A nanobody against a RelE/ParE family toxin from Mammaliicoccus sciuri

Target, a type II toxin-antitoxin system toxin: MRVYIEIVNKDLEKIRKSNSSTRNSVFGHISYLEGAGTEVRRPKADKVEKDIWELRPKKYRILYTYINNEAYLLVVFKKSGNKIPTKELELARKRLETLK

Starting nanobody: QVQLQESGGGLEQPGGSLRLSCATSGVGFNIFDIGWYRQAPGKQRELVATFVLGVMKFYADFVEGRFTISRDNAKNTVYLQMNGLRPEDTAVYYCHANAVSRRNGETGEYWGQGTQVTVSS

Backbone model:
Amino acid sequence: MRVYIEIVNKDLEKIRKSNSSTRNSVFGHISYLEGAGTEVRRPKADKVEKDIWELRPKKYRILYTYINNEAYLLVVFKKSGNKIPTKELELARKRLETLK
Amino acid sequence: QVQLQESGGGLEQPGGSLRLSCATSGVGFNIFDIGWYRQAPGKQRELVATFVLGVMKFYADFVEGRFTISRDNAKNTVYLQMNGLRPEDTAVYYCHANAVSRRNGETGEYWGQGTQVTVSS
Repeated sequence: MRVYIEIVNKDLEKIRKSNSSTRNSVFGHISYLEGAGTEVRRPKADKVEKDIWELRPKKYRILYTYINNEAYLLVVFKKSGNKIPTKELELARKRLETLK
Repeated sequence: QVQLQESGGGLEQPGGSLRLSCATSGVGFNIFDIGWYRQAPGKQRELVATFVLGVMKFYADFVEGRFTISRDNAKNTVYLQMNGLRPEDTAVYYCHANAVSRRNGETGEYWGQGTQVTVSS
């Protein structure tokens, strides 16, 4: 499945400069999504709400959506707890609406 | 397993050109980061150029536009075109990849055997 990363390019550039374990986990999860498509499984990915899914790499979370059998990364943020911060989820919803 | 096989190294004059090739195979794996490192005698291994997620290209500052990374997906091969070679480019060049297992999502790091590039002064 094609995965569009343009919305989060700046965040991925910063993560590229992080330590190799974190970097490989983040990019490895994006590559996992590309290979698995809609067949993603816990604990690597999970559904958050209607039309919003998450990838669960080390230290980060990536919110994304499926549109027309393609995936779009919406938000990348540093994990700070077990719950997605409200501001990140609101940003993901806003960005999703710009794609519809 | 991911396997990487390099070729194209050799002896060249300053200002000359070489093209390195890295043939890749990886049954059950997705390669998400692939490129080239080099190691000169007495120095630490350093990044030269890499493809990330098949689209993002990165070059080390010392490349200064002289090298170009490219790939041929039909041949599962990544290339490093090296132009404007300098004596300082003398090193062993390694193909390097990070890949994820399609089975369980675990990542791994893989290295080729290396190919010698020598630029005589």

The site was mostly helical, centered on target residues 23 to 36. The binder's Phe32, Val52, Leu53 and Met56 gathered around target Phe27, while its Phe58 rested on target Arg16 and its Val100 on target Ser31. Binder Asn98 hydrogen-bonded to target Asn24, and the binder's Gly105 backbone to target Lys44. Numbering is sequential along each chain, not an antibody scheme. All structures and binding effects here were computed, and none was measured.

1. Binder Arg103 went to Ser and Asn104 to Leu, both in CDR3. The arginine had no steady contact, and the asparagine grazed target Lys44. The mutant complex was predicted to be tighter than the starting one, and this became the working design. Both new residues brushed target Tyr32, and Leu104 also Lys44, too lightly to explain the gain.

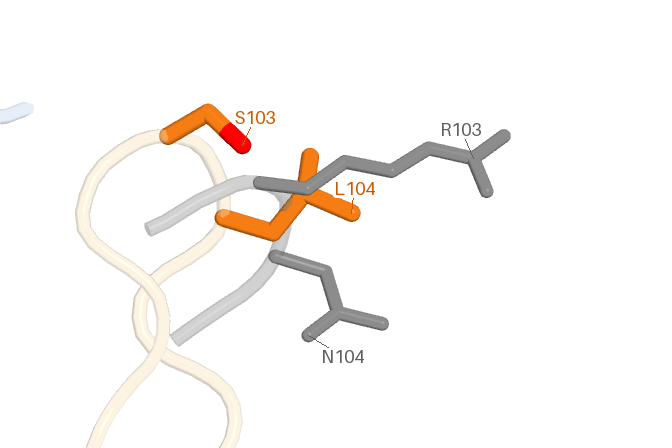
Arg103 to Ser and Asn104 to Leu, with old side chains gray and new ones orange; target residues, blue elsewhere, are too distant to be drawn. The close-ups each come from a single predicted structure, whose polar contacts are dashed; only those that persist from model to model count as bonds in the text.

2. Binder Asn30 in CDR1, which skimmed target Ser31 and Gly35, became Ile, and Leu104, beside target Tyr32 and Lys44, returned to Asn. The prediction: a worse binder than the working design. No reliable pose emerged, though position 30 may prefer a polar side chain.

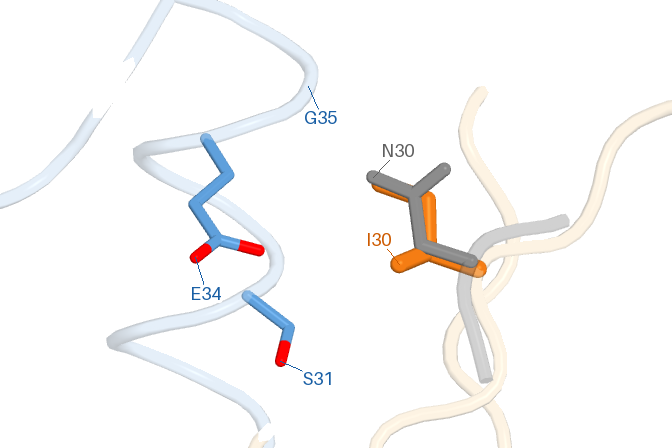
Asn30 to Ile, with target Ser31, Glu34 and Gly35.

3. In CDR3, binder Val100, packed against target Ser31 and Tyr32, became Asn, and Glu106, just reaching target Lys44, became Gln. This variant was predicted to bind far more weakly and could not be placed confidently. Losing either the nonpolar packing or a charge near the lysine could have been responsible.

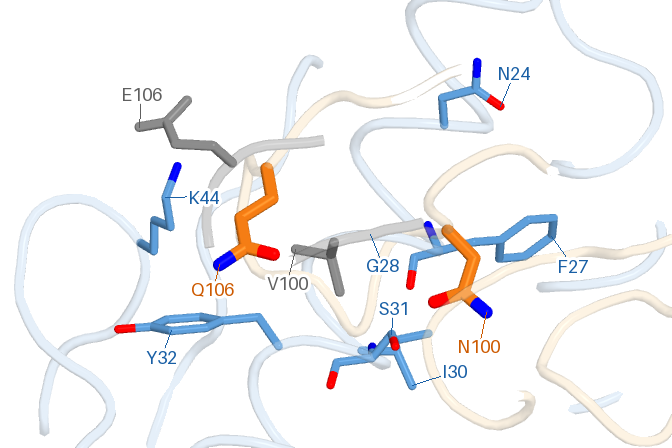
Val100 to Asn and Glu106 to Gln, laid onto the earlier pose, with target Ser31, Tyr32 and Lys44.

4. Binder Asp33 in CDR1, barely in contact with target Asn24, became His, and Phe58 in CDR2, lying on target Glu13 and Arg16, became Trp. The complex was expected to be looser than the working design's. Its geometry was uncertain; the indole may have been too large, or the acid missed near the target's arginines.

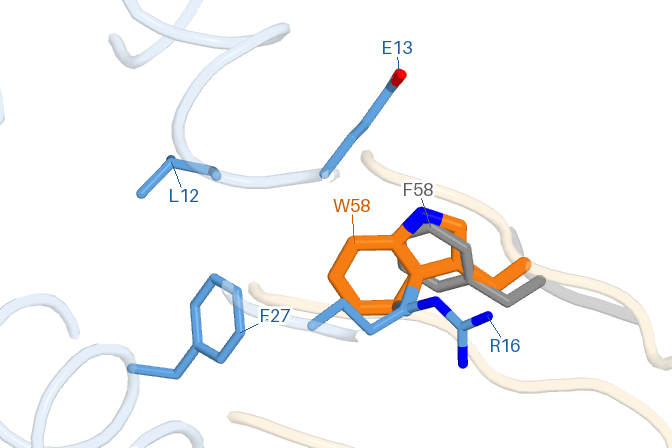
Phe58 to Trp, with target Leu12, Glu13, Arg16 and Phe27.

5. Binder Phe58, on target Glu13 and Arg16, went to Ile, and Glu106, near target Lys44, again went to Gln. The computed result: a far worse binder, with no settled pose. A branched side chain may replace a flat ring poorly here, but Gln106 was now common to two losses and was equally suspect.

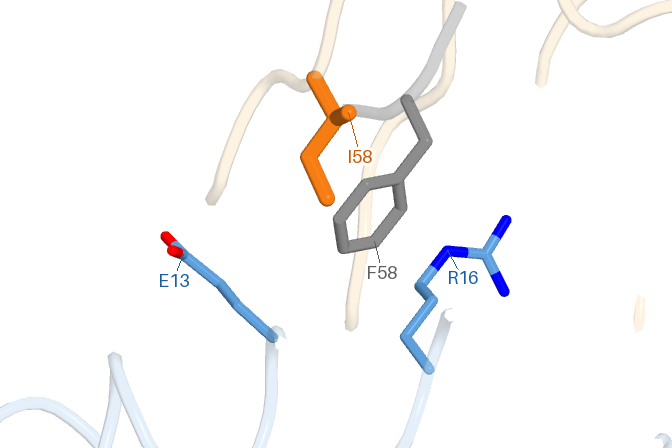
Phe58 to Ile, with target Glu13 and Arg16.

6. Binder Asn98, hydrogen-bonded to target Asn24, became Thr, and Val100, against target Ser31 and Tyr32, became Tyr. This variant was a far weaker predicted binder than the working design and had no trustworthy pose. Threonine may have fallen short of the hydrogen bond, or tyrosine may have crowded the helix.

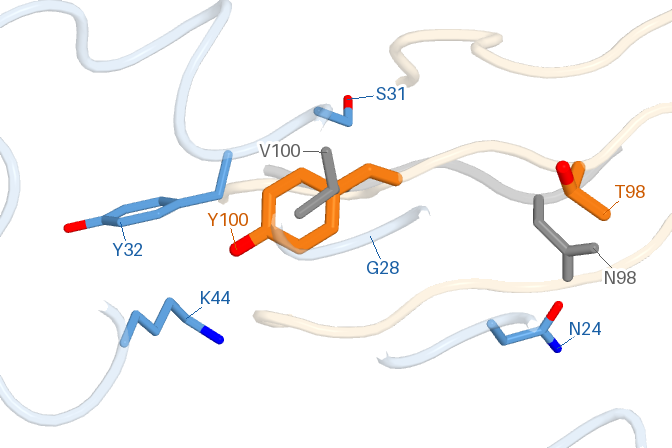
Asn98 to Thr and Val100 to Tyr, with target Asn24, Ser31 and Tyr32.

7. Binder Asn30, near target Ser31 and Gly35, became Phe, and Thr107 in CDR3, grazing target Asn24 and Gly28, became Gly. The modelled complex was looser, and its arrangement unclear. A second hydrophobic residue at 30 had accompanied a loss, although glycine could also have made CDR3 too flexible.

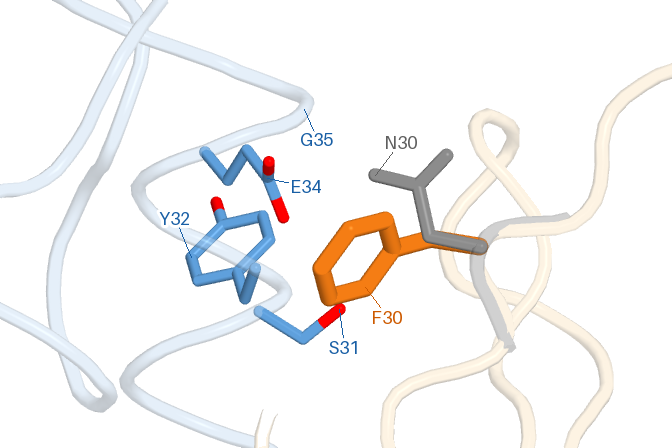
Asn30 to Phe, laid onto the earlier pose, with target Ser31, Tyr32, Glu34 and Gly35.

8. Binder Gly105, lightly touching target Tyr32 and Lys44, and Thr107, by target Asn24 and Gly28, both became Leu. The prediction: much worse binding. Without a dependable pose, neither leucine could be singled out.

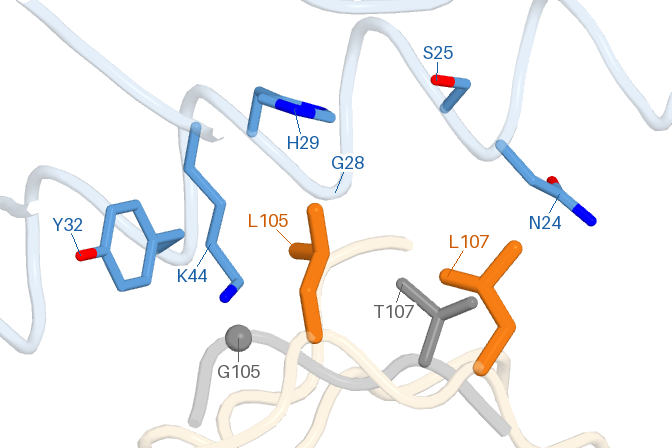
Gly105 to Leu and Thr107 to Leu, with target Asn24, Gly28, Tyr32 and Lys44.

9. Binder Val52 in CDR2, packed on target Phe27, became Pro, and Phe58, on target Glu13 and Arg16, became Arg. The variant was computed to be far weaker, with no convincing placement. Proline may have distorted CDR2, or the new arginine may have been repelled by target Arg16.

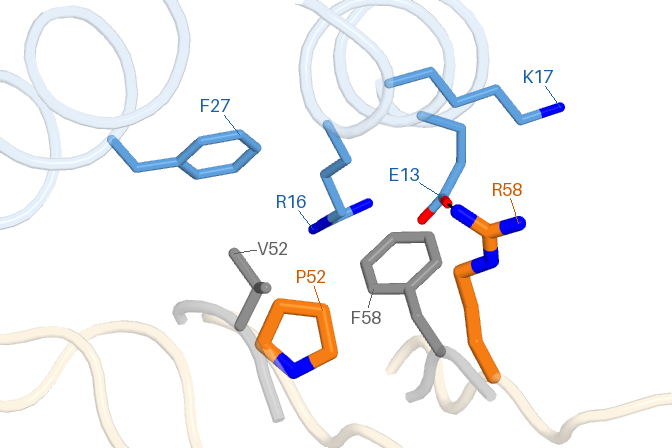
Val52 to Pro and Phe58 to Arg, with target Glu13, Arg16, Lys17 and Phe27.

10. Binder Asp33, at the margin of target Asn24, became Glu. The complex was predicted to be tighter, and the mutant became the working design. Glu33 formed a salt bridge with target Arg23, and binder Asn30 gained a hydrogen bond to the backbone of target Ser31. One extra methylene probably brought the same charge within reach of the arginine.

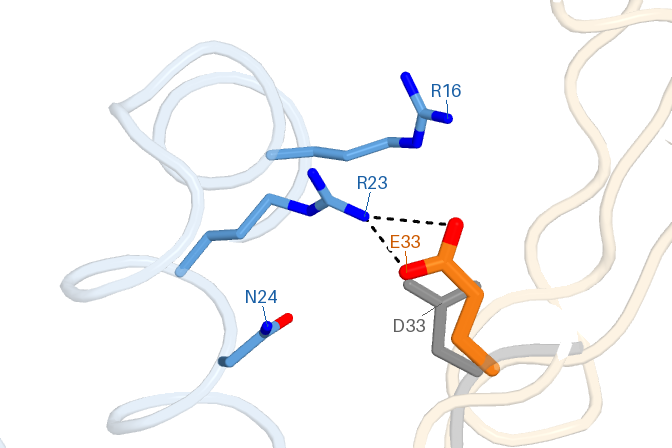
Asp33 to Glu, with target Arg16, Arg23 and Asn24.

11. Binder Leu104, brushing target Tyr32 and Lys44, returned to Asn, and Thr107, brushing target Asn24 and Gly28, became Leu. The computed outcome: a better binder, and both mutations were kept. Leu107 packed on target Asn24, Asn104 stayed peripheral, and binder Gly105 lost its backbone hydrogen bond to target Lys44. The added packing is a plausible but unisolated cause. Both mutations had appeared in earlier losses, which suggests that their partners or the background had been the trouble.

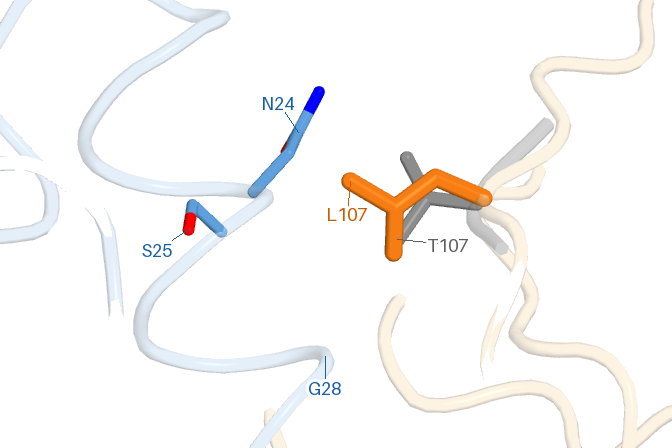
Thr107 to Leu, with target Asn24, Ser25 and Gly28.

12. Binder Val52, on target Phe27, became Lys, and Met56, by now against target Ile5 and Leu12, became Phe. This variant was expected to bind far more weakly than the working design. No firm pose was found, but a charge or a rigid ring could each have upset this hydrophobic patch.

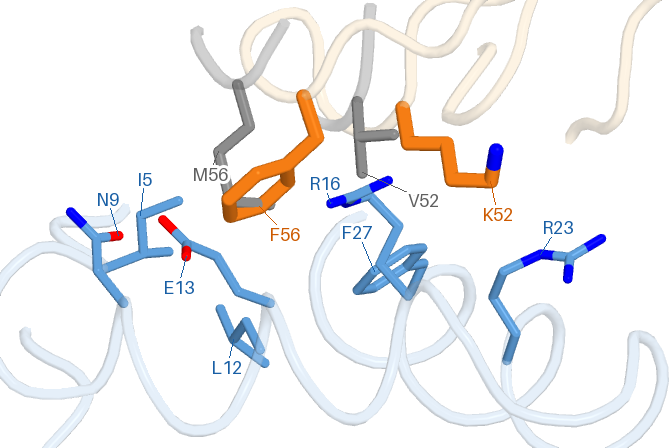
Val52 to Lys and Met56 to Phe, with target Ile5, Leu12 and Phe27.

13. Binder Met56, on target Ile5 and Leu12, became Leu, and Gly105, skimming target Tyr32 and Lys44, became Tyr. The modelled complex was tighter, and this became the working design. Leu56 packed on target Ile5 and Asn9. Tyr105 lay against target Gly28, His29, Tyr32 and Lys44, hydrogen-bonding to His29 and the Ser25 backbone. The two mutations were not separated, but a flat ring with a polar tip seems to suit the space beside target Gly28 in a way the earlier leucine may not have.

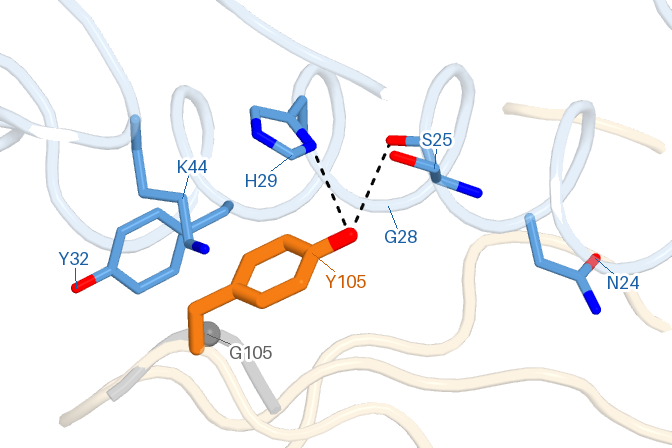
Gly105 to Tyr, with target Ser25, Gly28, His29, Tyr32 and Lys44.

14. Binder Phe58, on target Glu13 and Arg16, became Tyr, and Tyr105, hydrogen-bonded to target Ser25 and His29, became Phe. The prediction: a worse binder. Both rings kept their packing partners, but position 105 lost its hydrogen bonds. Binder Glu33 also lost its salt bridge, which had moved to target Arg16, and Leu56 left target Asn9. The missing hydroxyl at 105 probably mattered, though the added one at 58 may have disturbed its neighbors.

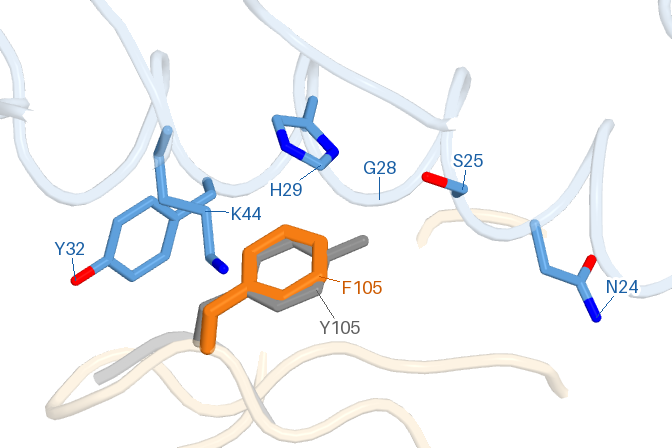
Tyr105 to Phe, with target Ser25, Gly28, His29, Tyr32 and Lys44.

15. Binder Phe58, lying on target Glu13 and Arg16, became Ser. This variant was a far weaker predicted binder than the working design. Ser58 touched only target Arg16, and both the Glu33 salt bridge and the Leu56 contact with target Asn9 disappeared. This single mutation suggests that the phenyl ring covers the helix and helps hold the arginine for binder Glu33.

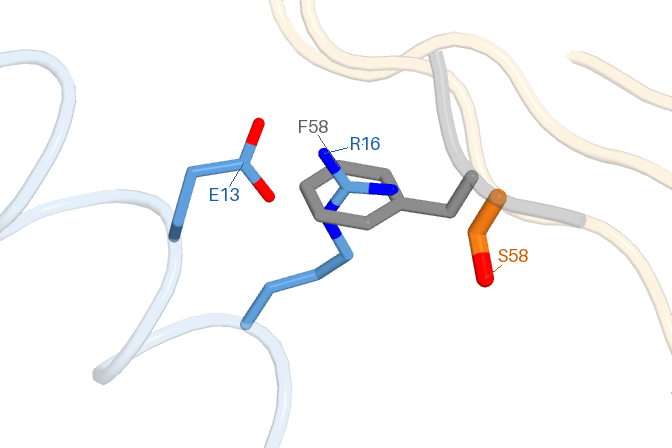
Phe58 to Ser, with target Glu13 and Arg16.

16. Binder Leu56, on target Ile5 and Asn9, became Ile, and Arg102 in CDR3, just touching target Tyr32 and Ala36, became Thr. The complex was computed to be far looser, with its pose unresolved. Branching nearer the backbone may fit badly at 56, or the arginine may matter more than its light contacts implied.

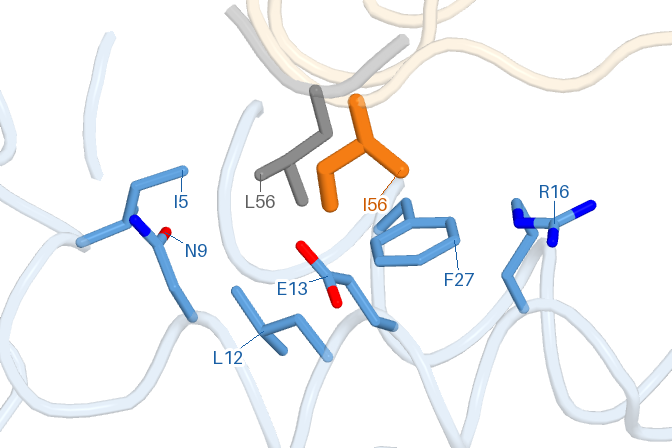
Leu56 to Ile, with target Ile5, Asn9, Leu12 and Phe27.

17. Binder Phe32 in CDR1, packed on target Asn24, Phe27, Gly28 and Ser31, became Tyr, and Leu53 in CDR2, on target Ile5 and Ile30, became Trp. The expected result: a far worse binder. No credible pose was obtained; either larger side chain may have overfilled a snug site.

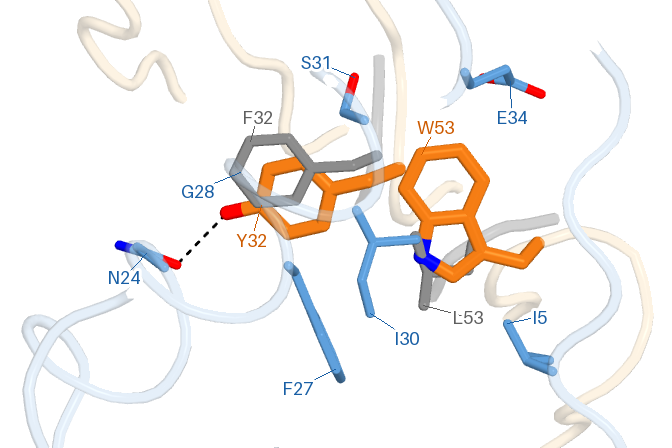
Phe32 to Tyr and Leu53 to Trp, with target Ile5, Phe27, Gly28, Ile30 and Ser31.

The best design was mutant 13, carrying Asp33 to Glu, Met56 to Leu, Arg103 to Ser, Gly105 to Tyr and Thr107 to Leu. It was predicted to bind far better than the starting nanobody, with a confidently modelled interface.

Final nanobody: QVQLQESGGGLEQPGGSLRLSCATSGVGFNIFEIGWYRQAPGKQRELVATFVLGVLKFYADFVEGRFTISRDNAKNTVYLQMNGLRPEDTAVYYCHANAVSRSNYELGEYWGQGTQVTVSS

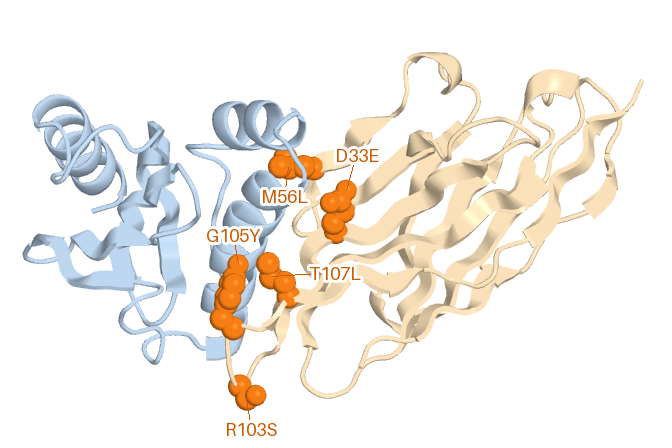
The final complex, target pale blue and binder pale orange, with side chains changed from the start as orange spheres.

For this target, the predictions favored a close-fitting hydrophobic core: binder Phe32 against the helix from target Asn24 to Ser31, and aliphatic residues at 52, 53, 55 and 56 over target Phe27, Ile30 and Ile5. Most clearly, they favored phenylalanine at binder position 58, over target Glu13 and Arg16, and glutamate at 33, long enough to reach a target arginine. In CDR3 they favored Tyr105 for both packing and hydrogen bonds, a compact Val100 and Leu107 against target Asn24, while Asn30 in CDR1 supplied a bond to the target backbone.

The predictions argued against shrinking position 58, and no other replacement there appeared in an improved mutant. More tentatively, because the mutations came in pairs, they disfavored extra bulk or charge in the core, hydrophobic residues at 30, and giving up Asn98, the acid at 106 or the hydroxyl at 105.